# Shaping a minibinder against a DUF4292 protein

A phenylalanine on one strand of the target offers its ring to the binder, with charged side chains nearby and a glutamine-bearing loop elsewhere in the site. The target is a DUF4292 domain-containing protein from Ignavibacteria, and its partner is a 71-residue minibinder. All structures and binding effects here come from computation, not measurement.

Target: MKKYFPTLIIIFIFISCSGIDSRNYFQEVGYIYTTIANVNDRSISFSNGMTIRTNRIIIAVNSTPVLLIIENYTGAGYFYLRNSKINFSGSGDIEMMGMMKGRIQYVQSIDQENRIIRLADDSDWFIPRDEDWNAAKDWLTTPEIILPDNKPQQGEFFIHTVSAKSVLAVNVDRSTNQ

Starting binder: MKVLDLDNADVELLERREFELPNGRVVTLRRLRATNPDGTVDIVDATSVDGGEWIVAPADGDNPVKVYRRV

The two are predicted to dock like this:
Amino acid sequence: MKKYFPTLIIIFIFISCSGIDSRNYFQEVGYIYTTIANVNDRSISFSNGMTIRTNRIIIAVNSTPVLLIIENYTGAGYFYLRNSKINFSGSGDIEMMGMMKGRIQYVQSIDQENRIIRLADDSDWFIPRDEDWNAAKDWLTTPEIILPDNKPQQGEFFIHTVSAKSVLAVNVDRSTNQ
Amino acid sequence: MKVLDLDNADVELLERREFELPNGRVVTLRRLRATNPDGTVDIVDATSVDGGEWIVAPADGDNPVKVYRRV
């Protein structure tokens, strides 16, 4: 019965977005880096042993790297190929070898001068590596990322869902001594 | 998934950078070469905020890795 999904509303509010917000609820996902092993129309097998059924016929070369995003316990999810979102259904008995867990998060704004990415939860993150910044500086137009759950130390990788690129991010929330 | 064991590697500092941010925070980045016992080489980065704990990550950034350290 809950019609309000503030996380989803945040994703799709482009003009005025501050009225509906649940800062602590973002979709949990599984994610898997793998490679395409075989494609047969709508059936794709991967080097990790998974097989999925896509919602359309796929043309891709073997060994193409992909980031699979698993949305729920049924194994349904999506991935991007050449910037196109491809939805799939899982077999229900998917062997999810190499699956890691994370939460969907969104880039809210980017400070180009200081290399600071602000996320939808208002946290600020500095991107210290030049190569990572060159990838991430343009993410506002494709703002969906995954924050990994399994982070044993401070510092975070942001995983860009559209490009599958990971960047190192360092939390630098504003000091009250300023 | 790659597991890096820095306690058993020969580690060399390749580069150190320091960034002073507008809010007064200071981020330090170190780039390290780790030569493993089997002769393979890993390039890793370490970051610290305001002189705090070092966080180690792979330099190539393409995939997450686990960093293993012995106590």

Each round makes substitutions in the parent sequence, the best binder so far, which changes only where stated. Substitutions come in groups, so their individual roles are inferred.

## Round 1

What happens with T47->S/D62->Y/P64->S? Binder T47 rests on target V170, D62 grazes target Y33 and S166, and P64 has no steady partner.

Predicted binding deteriorates. Y62 gains packing against target Y31, P148, F157 and I159, but S47 hardly reaches V170. Losing threonine's methyl group or proline's stiffness may outweigh that gain.

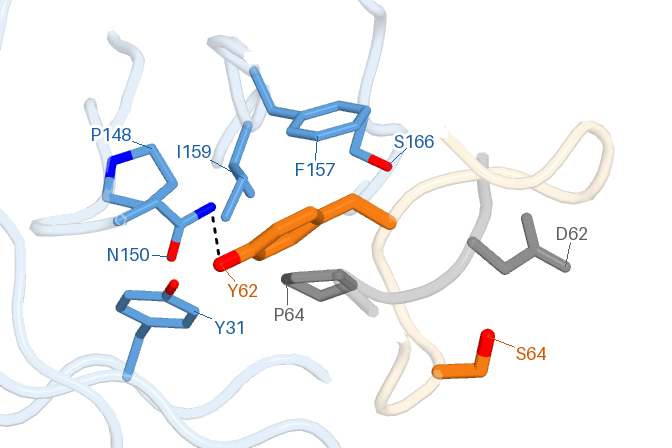
D62->Y/P64->S near target Y31, P148, F157 and I159, with the old binder overlaid on the new pose (old side chains gray, new orange, target blue). Throughout, dashed lines are the polar contacts of just the one model drawn; the discussion ignores those that don't recur across predictions.

## Round 2

If we make I55->M/K66->R, do we lose affinity? Binder I55 lies against target Q153 and Q154, while K66 makes no lasting contact.

No, predicted affinity rises, and both substitutions are kept. M55 holds the same partners, R66 forms a backbone hydrogen bond with target Q154, and binder V56 pairs backbones with target Q153. Firmer attachment to this loop probably helps.

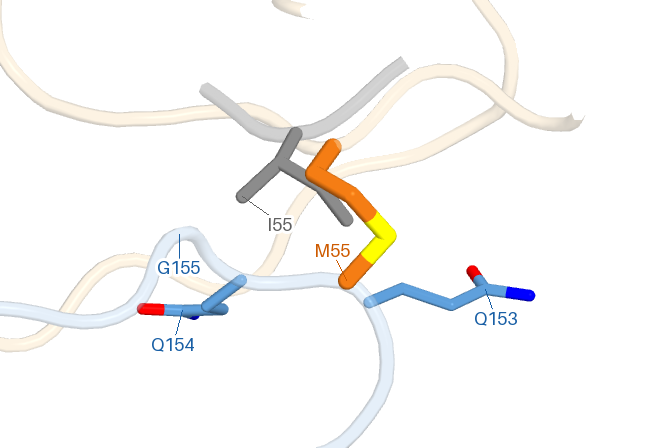
I55->M beside target Q153, Q154 and G155.

## Round 3

Should E53->R/V56->I/A57->L bind worse than the parent sequence? Binder E53 brushes target Q153, V56 pairs backbones with target Q153 and G155, and A57 sits against target F157 and L168.

Yes, it is predicted to bind far worse. The binder shifts, the backbone pairing disappears, and L57 retains only L168. Leucine may be too bulky where alanine lets the strand lie close.

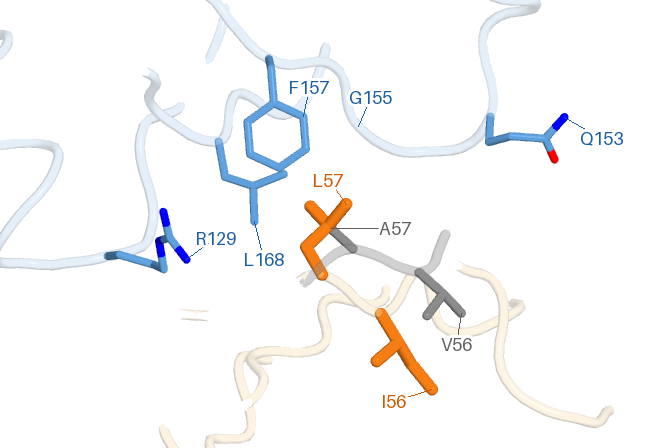
V56->I/A57->L with target Q153, G155, F157 and L168.

## Round 4

Does V27->L/R69->I give the target a stronger partner? Binder V27 touches target F126 and V170, while R69 has no steady contact.

Yes, a stronger one is predicted, and both substitutions are carried forward. L27 meets the same hydrophobic residues, perhaps filling the space better, and I69 adds a backbone hydrogen bond with target Q154.

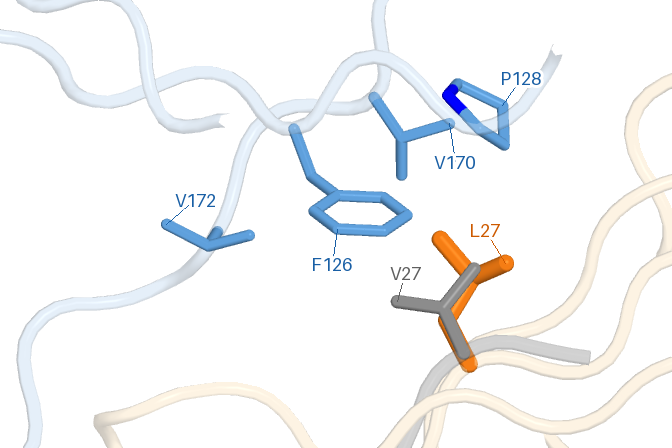
V27->L among target F126, P128, V170 and V172.

## Round 5

How does binding respond to R17->M/T47->M? Binder R17 forms a salt bridge with target D130, despite the like charge of target R115 nearby, and T47 contacts target V170.

Predicted binding deteriorates sharply. M17 loses contact, and the binder shifts, with M47 reaching target G155, L168 and V170. The missing salt bridge or crowding by the longer M47 could be responsible.

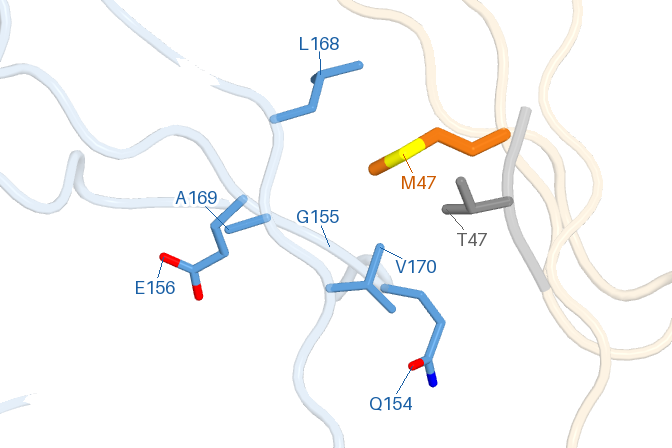
T47->M near target G155, L168 and V170.

## Round 6

Do we lose affinity with L21->I/M55->K/V56->Y? Binder L21 covers target F126 and V172, M55 lies along target Q153 and Q154, and V56 supplies the backbone pairing.

No, we gain predicted affinity, and this becomes the parent sequence. Those contacts persist, and K55 adds a salt bridge to target E156. Lysine plausibly suits the spot because its stem packs like methionine while its tip pairs with the acid.

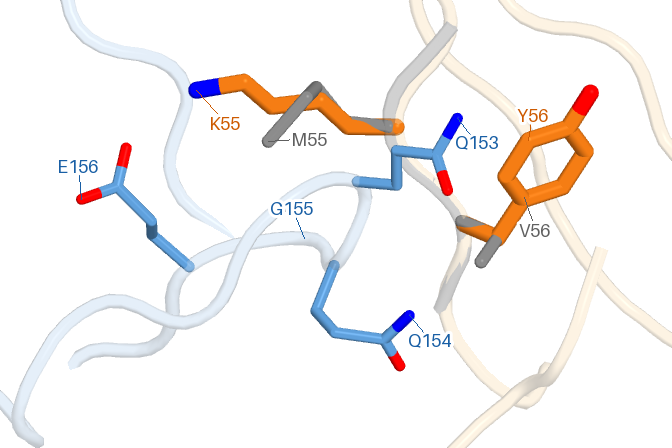
M55->K/V56->Y along target Q153 to E156.

## Round 7

Should we expect worse binding from Y56->K/A59->Y/Y68->F? Binder Y56 pairs with target Q153 and G155, A59 skims target R129, and Y68 leans on target Q154.

Yes, far worse binding is predicted. The backbone pairing survives and Y59 adds little, but F68 scarcely meets Q154. Binder K55 loses its salt bridge and I69 its hydrogen bond, suggesting a looser hold on the whole loop.

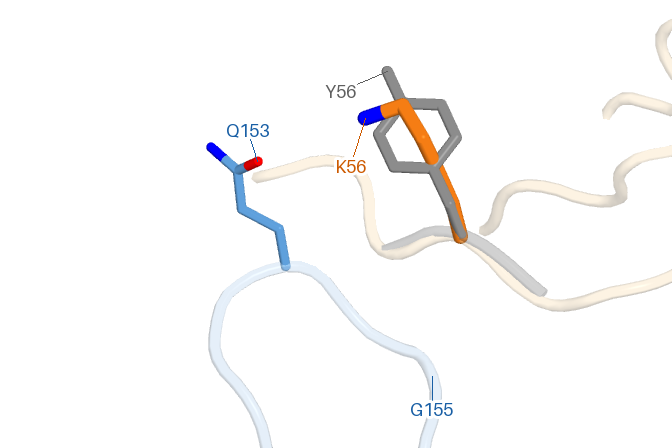
Y56->K opposite target Q153 and G155.

## Round 8

Would F19->L/L27->E/Y56->V make a stronger partner? Binder F19 and L27 both press on target F126, while Y56 pairs with the target loop.

No, a much weaker one is predicted, with no reliable bound arrangement. Valine served at position 56 earlier, so the likelier causes are a charge placed against the hydrophobic patch and the loss of F19's ring.

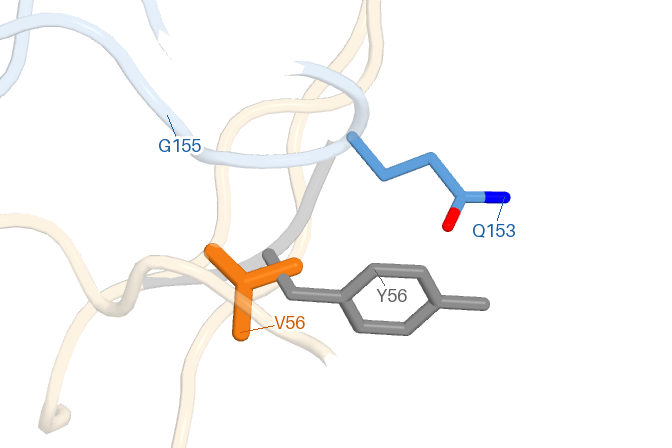
Y56->V near target Q153 and G155, with the variant overlaid on the earlier pose.

## Round 9

What happens when the binder carries W54->H/K55->Y? Its W54 only brushes target Q153, whereas K55 lies along the loop and bridges to target E156.

Predicted binding falls steeply, and the binder cannot be placed with confidence. Tyrosine cannot supply the salt bridge, and replacing tryptophan might also unsettle the binder's own fold.

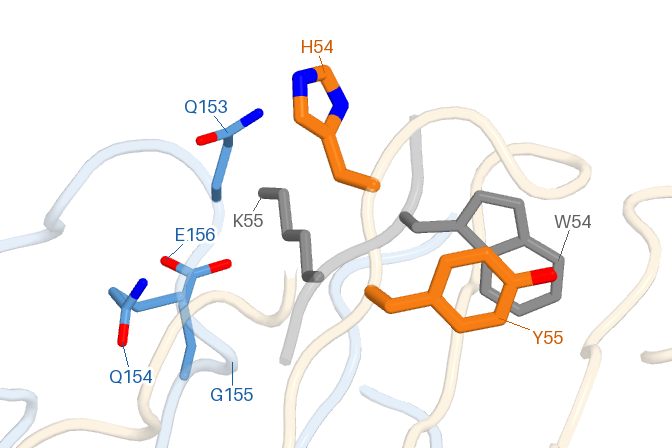
W54->H/K55->Y beside target Q153 to E156, with the variant overlaid on the earlier pose.

## Round 10

If we make R17->K/P64->A, does affinity drop? Binder R17 bridges to target D130, and P64 now sits against target F157 and S166.

Yes, predicted affinity falls. K17 hardly reaches D130, and A64 keeps only F157. Positive charge alone may not replace arginine's reach, though the loop change could also contribute.

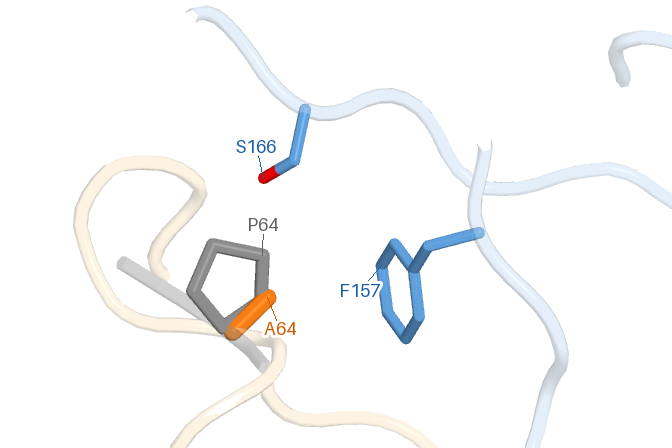
P64->A next to target F157 and S166.

## Round 11

Should F19->Y/R66->Y bind less well? Binder F19 contacts target F126 and P128, and R66 now lies against target Y33 and M100.

Yes, it is expected to bind worse. Y19 keeps its packing and adds a hydrogen bond to P128's backbone, while Y66 trades its partners for a backbone hydrogen bond with target Q154. Binder A57 also leaves target L168, so lost packing may outweigh the new bonds.

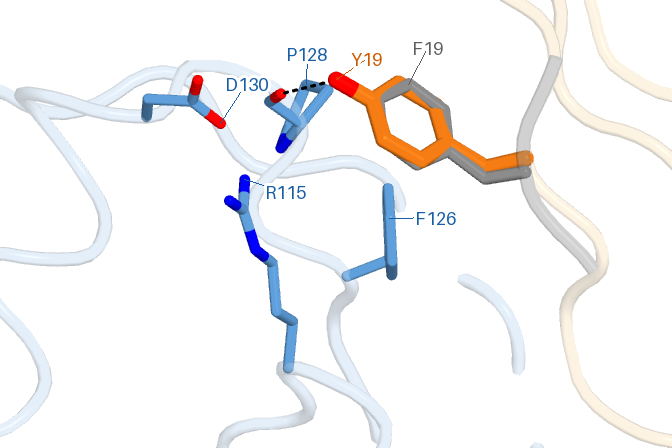
F19->Y with target R115, F126, P128 and D130.

## Round 12

Is D45->E/N63->F/V67->Q a stronger partner than the parent sequence? Binder D45 forms a salt bridge with target R129, N63 touches target Y33, and V67 grazes target Q154.

No, it is predicted to be far weaker. Glutamate keeps the charge but may misplace it. Without a dependable pose, the contacts cannot identify the cause.

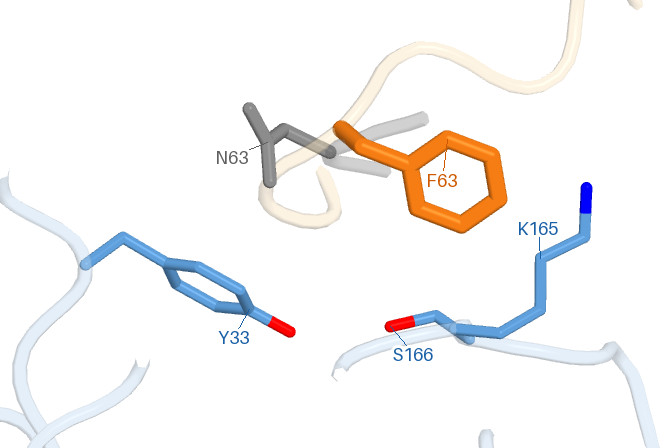
N63->F near target Y33, K165 and S166.

## Round 13

What does L27->M/L29->N/R31->F do to binding? Binder L27 rests on target F126 and V170, L29 skims target P128 and R129, and R31 sits near that same positive R129.

Predicted binding deteriorates greatly, and no convincing pose emerges. Any relief of charge repulsion seems overwhelmed, perhaps because polar asparagine poorly replaces leucine in this strand.

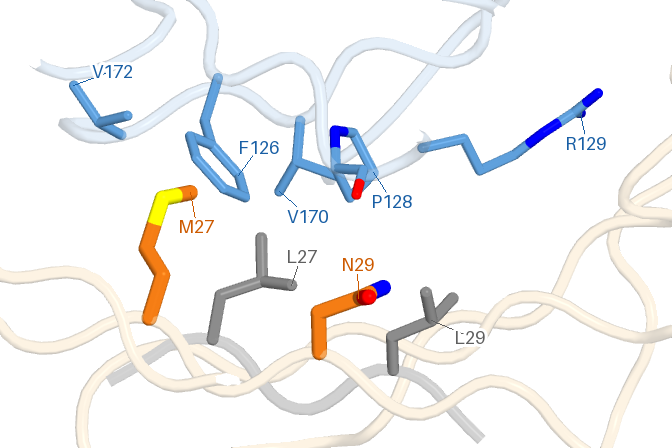
L27->M/L29->N with target F126, P128, R129 and V170.

## Round 14

Does F19->Q/Y56->I cost affinity? Binder F19 spans target F126 and P128, and Y56 pairs with target Q153 and G155.

Yes, predicted affinity drops heavily. I56 keeps the pairing, but Q19 loses P128, and binder R17 loses its bridge to target D130. The ring may both cover the patch and help position that neighbouring arginine.

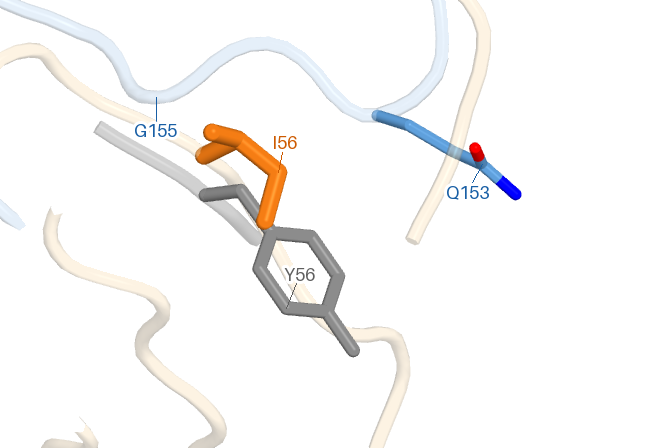
Y56->I across from target Q153 and G155.

## Round 15

Should P64->Y/R66->M bind worse than the parent sequence? Binder P64 meets target F157 and S166, and R66 meets target Y33 and M100.

Yes, modelled binding is worse. Y64 retains only F157, M66 merely brushes target Q154, and binder V65 comes off F157. The binder's loop probably sits less snugly.

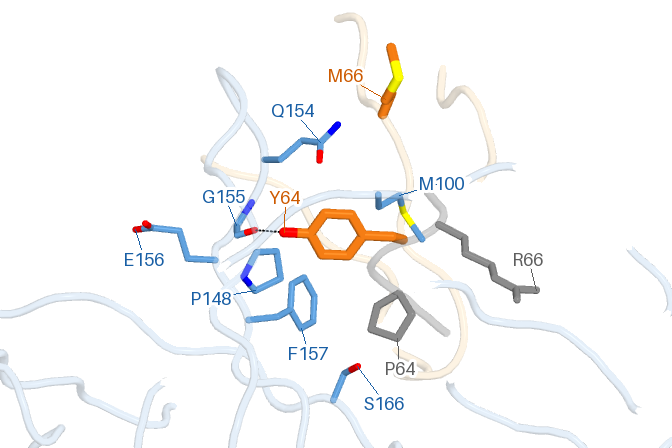
P64->Y/R66->M near target M100, Q154, F157 and S166.

## Round 16

Does G61->P/I69->L offer the target a stronger partner? Binder G61 has no steady contact, and I69 makes a backbone hydrogen bond with target Q154.

No, a far weaker one is predicted. L69 touches target Q153 instead, and binder P64 and V65 both leave target F157. Proline may forbid a loop shape that glycine allows.

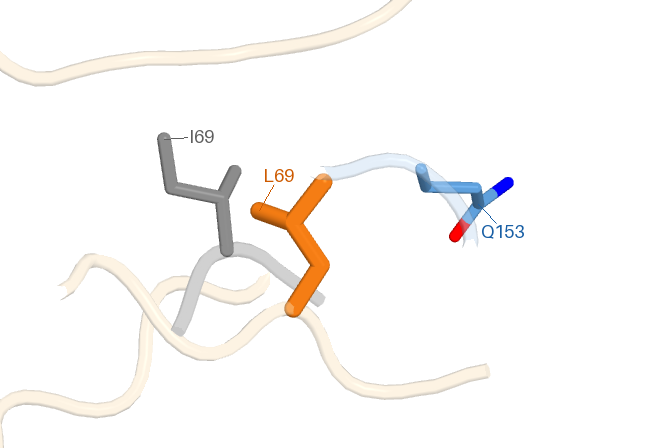
I69->L beside target Q153, with the old binder overlaid on the new pose.

## What this target wants

The best design comes from round 6 and carries L21->I/V27->L/I55->K/V56->Y/K66->R/R69->I relative to the start. It is predicted to bind far better than the starting binder, with a confidently modelled interface.

Final binder: MKVLDLDNADVELLERREFEIPNGRVLTLRRLRATNPDGTVDIVDATSVDGGEWKYAPADGDNPVRVYIRV

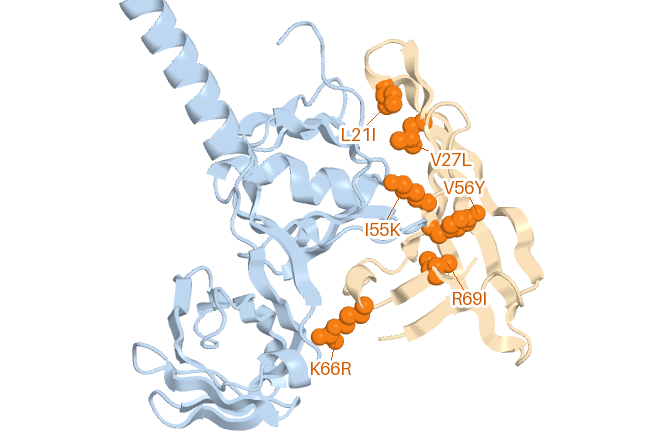
The final complex, with the target pale blue, the binder pale orange and side chains that differ from the start as orange spheres.

The predictions favor hydrophobic cover around target F126: phenylalanine at binder position 19, aliphatic residues at 21 and 27, and a compact threonine at 47 against target V170. Around this patch, they favor salt bridges from binder R17, D45 and K55 to target D130, R129 and E156, respectively.

Along the target's Q153 to G155 loop, they favor backbone hydrogen bonds from binder Y56 and I69, with packing from Y68. A small alanine at binder position 57 fits against target F157 and L168, while binder P64, V65 and R66 cover the surface around target F157 and Y33.

Although no substitution was tried alone, the predictions argue against polar or charged residues at binder positions 19 and 27, extra bulk at 47 and 57, proline at 61, and giving up a salt bridge or established packing for new contacts elsewhere.